Side-chain swaps in a nanobody directed at ribonuclease VapC

The site on ribonuclease VapC from Enterobacterales posed a mixed chemical problem. Its helices and loops presented leucine, methionine, phenylalanine and small alanines beside polar side chains and exposed backbone. A binder had to cover the nonpolar surface without leaving polar groups buried and unpaired.

The target sequence was: MYMFDTNTVSHLFRQHPQVLNVMEKLPPSAVCISSVTEAELLYGVAKRRNKALQSMVEAFLAAVTVYAWDSEAARCYGEMRATMERKGKIMGAIDQLIAAHAQSRGATLVTNDRAFAMVPGLAVEDWTR

The starting design, a 125-residue nanobody (VHH), was: QVQLQESGGGLVQAGGSLRLSCAASGRTSNIWDMGWFRKAPGKEREFVAAITRLKGNTYYADSVKGRFAFSRDNAKNTVYLQMNSLKPEDTAVYYCVASHFLITEEFPGSKLLYWGQGTQVTVSS

Here is the predicted structure of the unmutated complex.
Amino acid sequence: MYMFDTNTVSHLFRQHPQVLNVMEKLPPSAVCISSVTEAELLYGVAKRRNKALQSMVEAFLAAVTVYAWDSEAARCYGEMRATMERKGKIMGAIDQLIAAHAQSRGATLVTNDRAFAMVPGLAVEDWTR
Amino acid sequence: QVQLQESGGGLVQAGGSLRLSCAASGRTSNIWDMGWFRKAPGKEREFVAAITRLKGNTYYADSVKGRFAFSRDNAKNTVYLQMNSLKPEDTAVYYCVASHFLITEEFPGSKLLYWGQGTQVTVSS
């Protein structure tokens, strides 16, 4: 199971050739997003008021599994945040929610943001490389 | 490799109905969306409808909403377009499409699309 962050979804919308090459090898059931990522996509639609973006986001959300950020994600988040603070590691709030959600579901987070490397035990792949 | 076989086109009077079918074969497990485009003489090819493989959600061009209904069978290798209340302006060659990603009017997914040969729909006034 691969969980996409917002940046990876943006690369898909821009037809990044390496991301598409991996995608064409996978069934749609292998891909998911967090409802946190859903919220970011919907914010981008509301902010930009762009019909092309709206159509792409609607089509994407119709096609993939969206997991609600739940109590198991919250448990992982509390442990992850406390551990990272003890080590002096700072991560943006939205990114930390997504990292915890991926970990709680045993999913590989697909992102090109190197900040996720600071999260202990999180499986991460960068499909842009 | 995905091959698409359309059927169900033909001649019908305005107000009538037709049902198009598209059977997919080959490596279909990696297909995200299936859909229909149409090309009328003197017009650019246009998006008609799509259905998502995983969730079965459908979406339509504004020009066909409420008149066309897209569905799939449980084998997930065949999709159907029920066309009701047909108008002369629906006259076109209808192409079945399969994609490794999304099929939308706004997304040029041509790199990942497989196209059928097309089936003629003619609506007489």

All structures and binding effects were computed, and none was measured. Residues were numbered sequentially along each chain, without an antibody numbering scheme. A script chose the swaps, all in the binder, and each candidate was built on and compared with the running best, initially the starting design.

Candidate 1. N57S+L113N was predicted to improve binding. In CDR2, N57 had rested against target A62 and hydrogen-bonded to its backbone, whereas the shorter serine only grazed it. Position 113 in CDR3 had no consistent target contact as either residue. The gains appeared nearby in CDR3, where binder S110 formed a hydrogen bond to target Q15, and binder K111 and L112 met target L20 and E24, respectively. The loop may have settled more favorably, but neither swap could be credited alone. Both were carried into the running best.

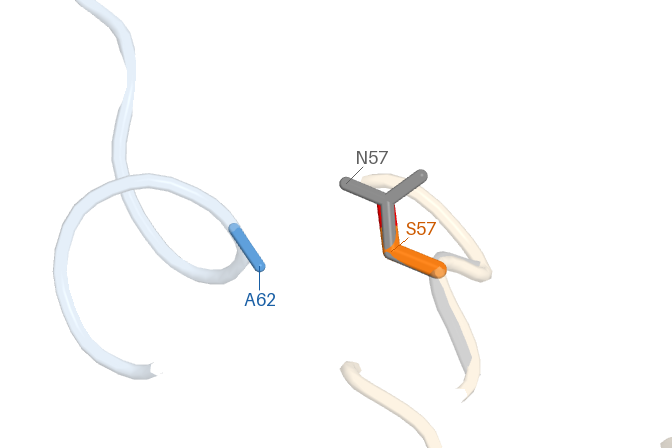
N57S beside target A62, with the old side chain gray, the new one orange and target residues blue. Each close-up shows one of several predicted models, with close polar atoms joined by dashes; a bond that most other predictions lack is treated as absent in the text.

Candidate 2. With T52I+E106P, binding was predicted to be much worse. Isoleucine at CDR2 position 52 still lay against target A62 and A63 but lacked the threonine hydroxyl, and the hydrogen bond to the A62 backbone disappeared. Proline at CDR3 position 106 kept the glutamate's contact with target M56 but lost target A52. Binder L54 also shifted from target P28 and S29 to A63. The missing hydroxyl or a stiffened CDR3 could have been responsible, and both swaps were dropped.

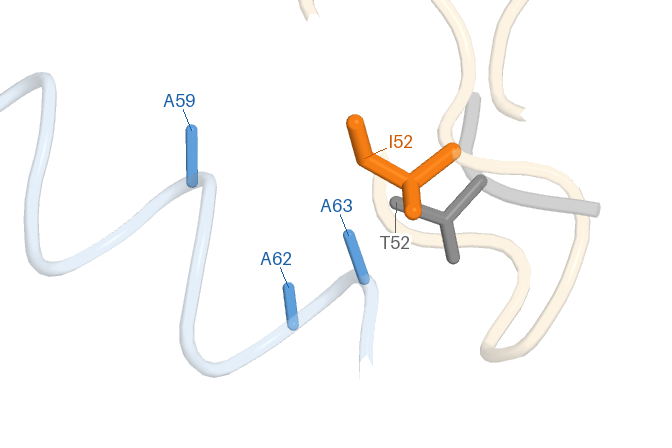
T52I with target A59, A62 and A63.

Candidate 3. L54Y was predicted to impair binding severely and was discarded. The CDR2 leucine had touched target P28, S29 and V64, of which tyrosine retained only S29. Binder N30 and W32 lost hydrogen bonds to the backbone of target K25 and L26, and binder F107 left target F13. These scattered losses suggested that the larger ring was accommodated at some cost to the overall fit.

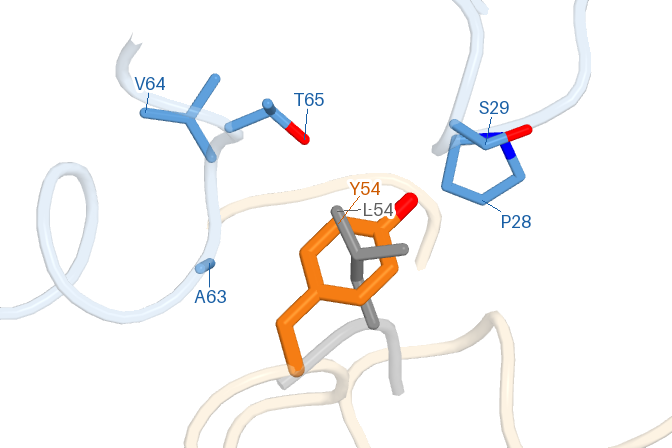
L54Y with target P28, S29, A63, V64 and T65.

Candidate 4. T52L+S110N was also predicted to bind far worse. Leucine at 52 preserved the nonpolar contacts with target A62 and A63 but not the backbone hydrogen bond, although binder K55 gained one to A62. In CDR3, S110 had hydrogen-bonded to target Q15, which the longer asparagine merely brushed. Each swap thus removed a hydroxyl that had a partner, so the loss could not be assigned to either. Neither was kept.

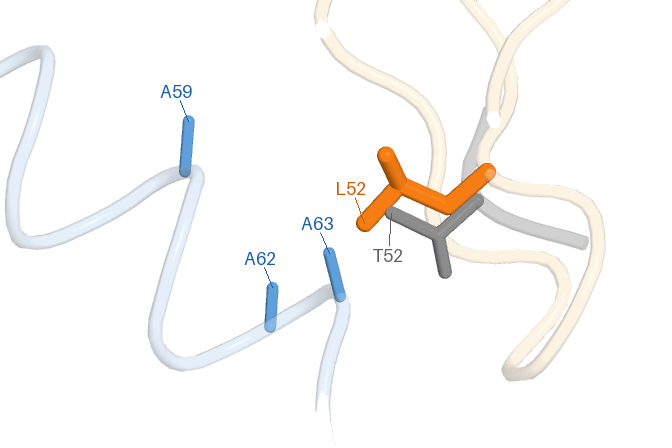
T52L with target A59, A62 and A63.

Candidate 5. I31G+F101Y brought a large predicted impairment of binding and was rejected. I31 in CDR1 had only skimmed target P28, while F101 in CDR3 had sat against the hydrophobic L12, M23 and F60 of the target. The candidate could not be placed reliably on the target, so its contacts were unknown. A hydroxyl pushed into a nonpolar patch and a CDR1 loosened by glycine were both plausible, unconfirmed causes.

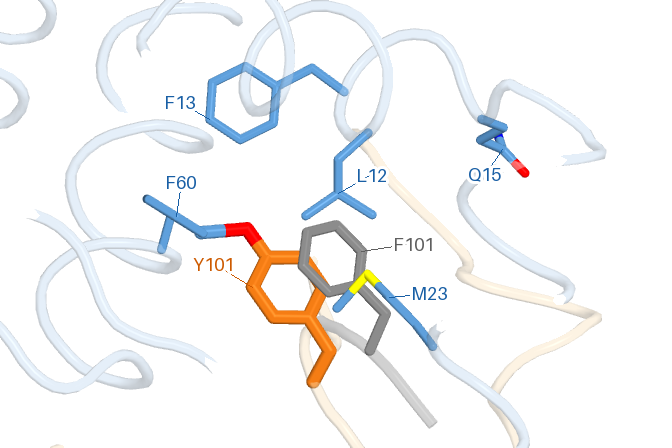
F101Y with target L12, F13, Q15, M23 and F60.

Candidate 6. I31M alone was predicted to bind much worse and was not retained. Methionine, like isoleucine, made only marginal contact with target P28, so direct contacts did not explain the result. Its neighbors changed instead: binder N30 lost target L26 and its hydrogen bond to the K25 backbone, and binder W32 lost target M23. The branched isoleucine may have helped to hold CDR1 in shape.

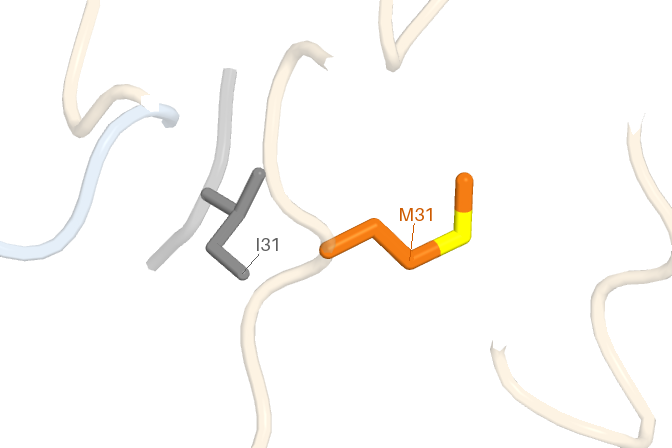
I31M, with the old binder laid onto the new pose and no target residue close enough to be drawn.

Candidate 7. D33A was predicted to improve binding and joined the running best. The CDR1 aspartate had lain at the edge of contact with target A63, and alanine made no lasting contact at all. The only gain was between binder R53 and target P28. Burying a carboxylate without a partner costs its interactions with water, so removing this charge from beside a nonpolar surface may have relieved a penalty.

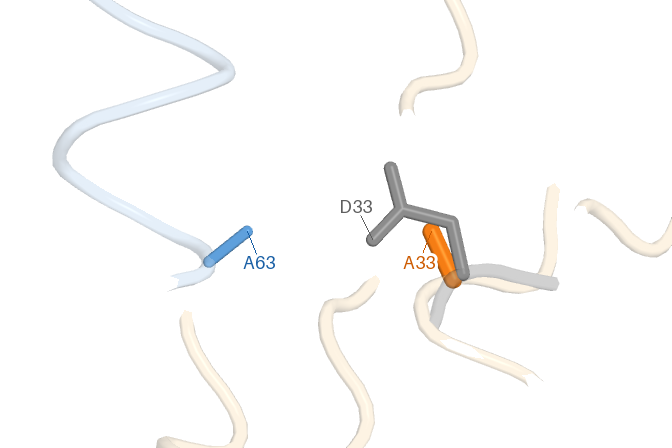
D33A near target A63.

Candidate 8. For L102I, the prediction was again better binding. Leucine at this CDR3 position had covered target A59 and F60. Isoleucine kept both and also reached target F13 and M56. The two side chains have the same size and similar hydrophobicity, so the benefit probably came from shape, with branching nearer the backbone suiting this patch between helices. The swap was carried forward.

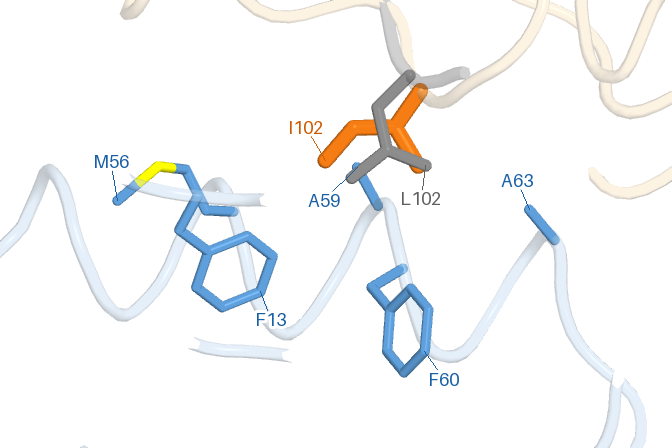
L102I with target F13, M56, A59, F60 and A63.

Candidate 9. T52N+I102L was predicted to impair binding. Asparagine at 52, although polar, did not reproduce the hydrogen bond to target A62 and touched only A63. The restored leucine at 102 gave up target F13 and M56. Binder R53 and S57 also lost target P28 and A62, respectively, while binder W32 gained target P27. Undoing the previous improvement might have been enough to cause the decline, leaving the cost of T52N uncertain. The running best stood.

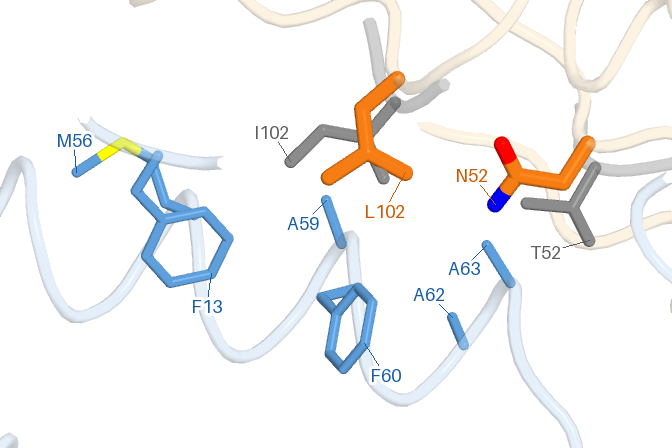
I102L and T52N with target F13, M56, A59, F60, A62 and A63.

Candidate 10. R53Y left predicted binding about the same and was not adopted. The CDR2 arginine had leaned on target P28, whereas tyrosine found no stable contact, and binder W32 picked up target P27. The arginine contact therefore seemed dispensable, making it a weak explanation for the earlier benefit of D33A.

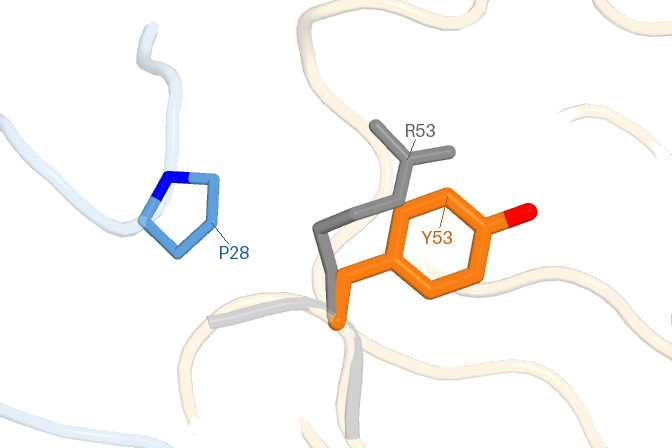
R53Y near target P28.

Candidate 11. Y59R made no appreciable difference to predicted binding. The binder's CDR2 tyrosine had rested on target A59, and arginine only brushed that residue and target S55. The added charge formed no salt bridge, and giving up the ring appeared to cost little. The running best kept tyrosine.

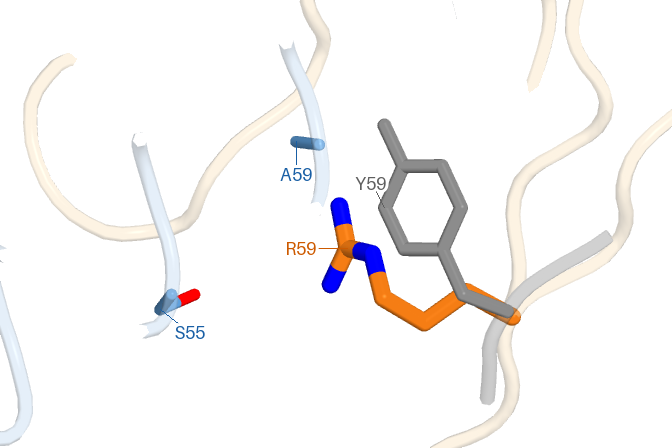
Y59R with target S55 and A59.

Candidate 12. Y59H was likewise predicted to bind about as well as the running best, which stayed in place. The smaller histidine ring lost the contact with target A59 and made no dependable replacement. Together with the arginine result, this suggested that binder position 59 was a tolerant part of the rim.

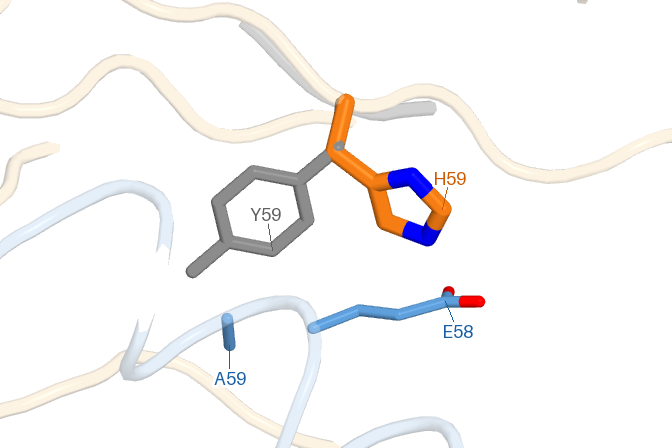
Y59H with target E58 and A59.

Candidate 13. L54Y+F107Y was predicted to bind worse. On this background, tyrosine at 54 kept the leucine's contacts with target P28 and S29, although binder R53 lost P28 and binder K55 gained target V64. Tyrosine at CDR3 position 107 preserved the phenylalanine's contacts with target F13, Q15 and M56 and added a hydrogen bond to the F13 backbone. The contacts did not readily explain the decline. L54Y was the likelier cause given its earlier result, but F107Y was not tested alone. Both were dropped.

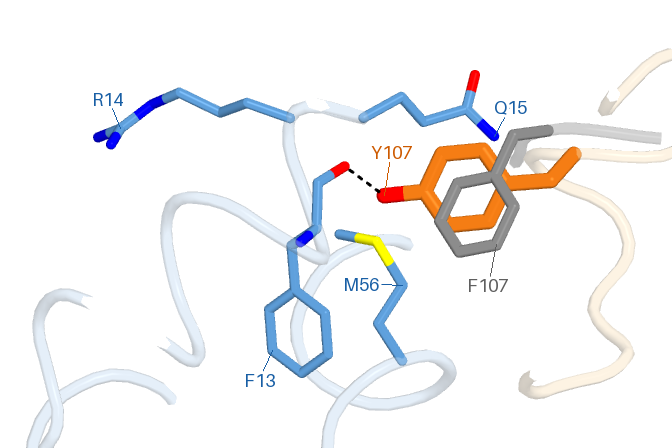
F107Y with target F13, R14, Q15 and M56.

Candidate 14. With N30F, predicted binding was essentially unchanged. The CDR1 asparagine had hydrogen-bonded to the backbone of target E24 and K25 and touched L26. Phenylalanine lost those bonds and lay along target K25, L26 and P27. Nonpolar contact may have offset the loss, or the bonds may have contributed little. The swap was not kept.

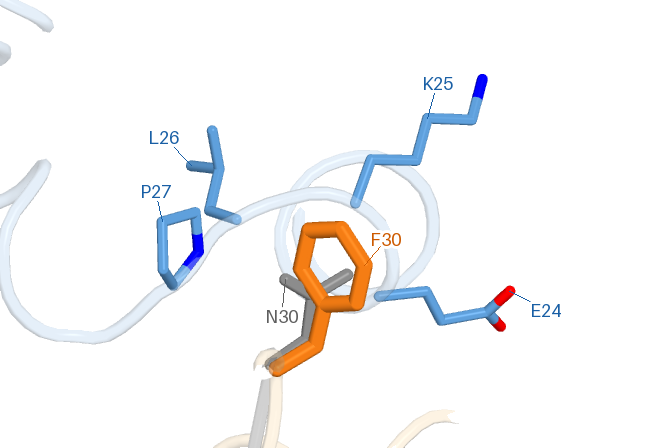
N30F with target E24, K25, L26 and P27.

Candidate 15. F101E was predicted to impair binding greatly and was rejected. Phenylalanine had been surrounded by target L12, F13, M23 and F60, all of which glutamate abandoned, touching only L20. Contacts in CDR1 and CDR2 were rearranged as well, with binder L54 leaving target P28 and binder S57 leaving target A62. This single swap was the clearest evidence that F101 served as an anchor, probably because a carboxylate could neither fill the hydrophobic patch nor find a partner there.

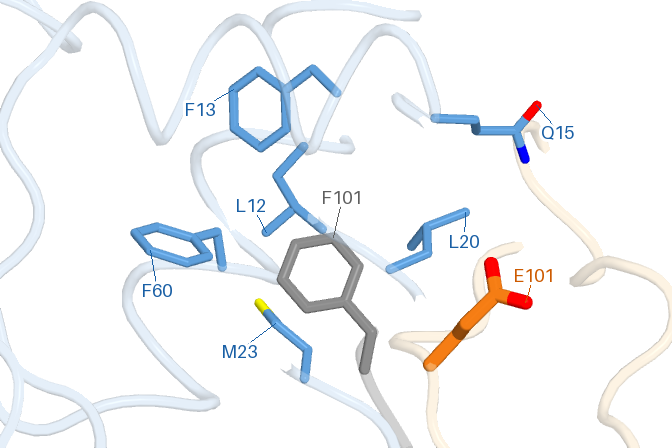
F101E with target L12, F13, Q15, L20, M23 and F60.

Candidate 16. N30Q+I31V was predicted to be roughly neutral and was not carried forward. Glutamine touched target K25 and L26 without the asparagine's backbone hydrogen bonds, which again appeared expendable. Valine grazed target P28 as isoleucine had. Unlike methionine or glycine, valine retains branching next to the backbone, consistent with a shaping role for binder position 31, although it was not tested alone.

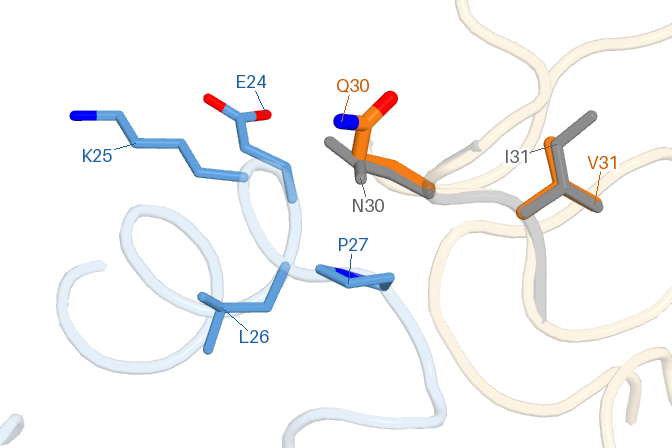
N30Q and I31V with target E24, K25, L26 and P27.

Candidate 17. S29G, in the binder's CDR1, had no clear effect on predicted binding. Serine and glycine both made only glancing contact with target P27 and P28, so the hydroxyl seemed to contribute little. The running best retained serine.

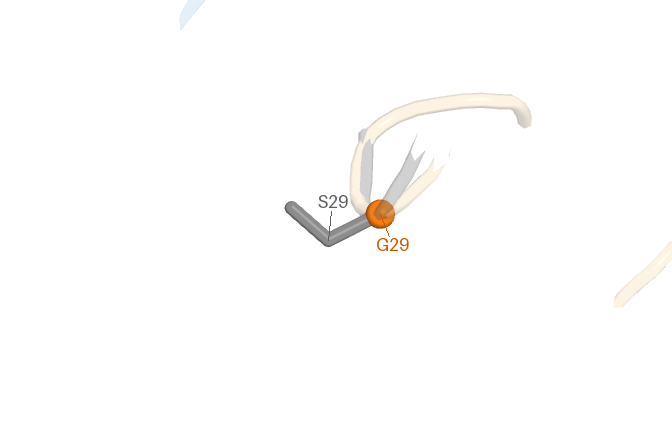
S29G, with no target residue close enough to be drawn.

Candidate 18. F101M+K111W was predicted to bind worse and was discarded. Methionine at 101 kept target L12 and M23 and gained L20, but lost the aromatic F13 and F60. In CDR3, K111 had lain against target L20 and hydrogen-bonded to N21, whereas tryptophan moved to target F13, Q15 and M56. Binder F107 lost F13 and Q15, and binder E106 lost M56, so the bulky ring appeared to displace existing contacts. Either swap could have contributed.

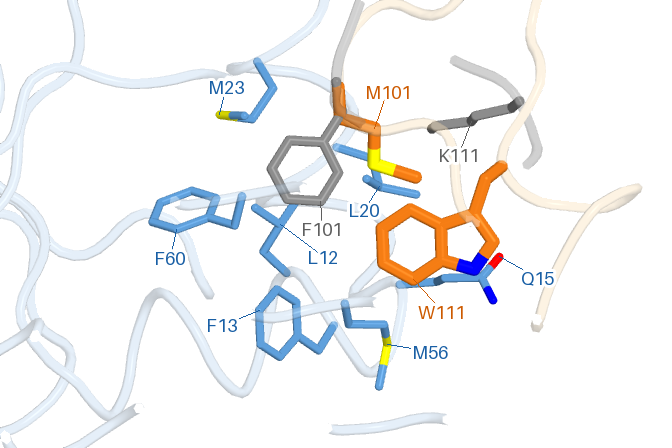
F101M and K111W with target L12, F13, Q15, L20, M23, M56 and F60.

The best design overall was candidate 8, which carried D33A+N57S+L102I+L113N. It was predicted to bind far better than the starting design, and its interface was modelled with confidence.

Its sequence was: QVQLQESGGGLVQAGGSLRLSCAASGRTSNIWAMGWFRKAPGKEREFVAAITRLKGSTYYADSVKGRFAFSRDNAKNTVYLQMNSLKPEDTAVYYCVASHFIITEEFPGSKLNYWGQGTQVTVSS

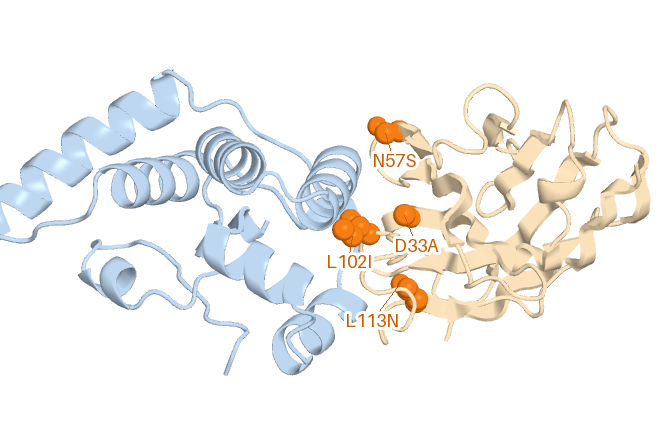
The whole final complex, with the target pale blue, the binder pale orange and the side chains that differ from the start shown as orange spheres.

The predictions favored a binder whose CDR3 covered the target's hydrophobic patch of L12, F13, M23, M56 and F60 with closely fitting nonpolar side chains: phenylalanine at 101 and isoleucine rather than leucine at 102, with F107 alongside. Around this core, binder W32 covered target M23, P28, V31 and A63, and binder K55 hydrogen-bonded to the backbone of target L61 and V64, although neither was varied. Binder T52, S110 and K111 supplied hydrogen bonds to target A62, Q15 and N21, respectively. Every candidate replacing one of them was predicted to bind worse, but each also carried a second swap.

Elsewhere on the binder, the predictions favored alanine over aspartate at 33, leucine at 54, and isoleucine or probably valine at 31, while positions 29, 30, 53 and 59 tolerated the swaps tried without gain. The clearest things to avoid were a negative charge at 101 or 33, tyrosine at 54 and methionine at 31.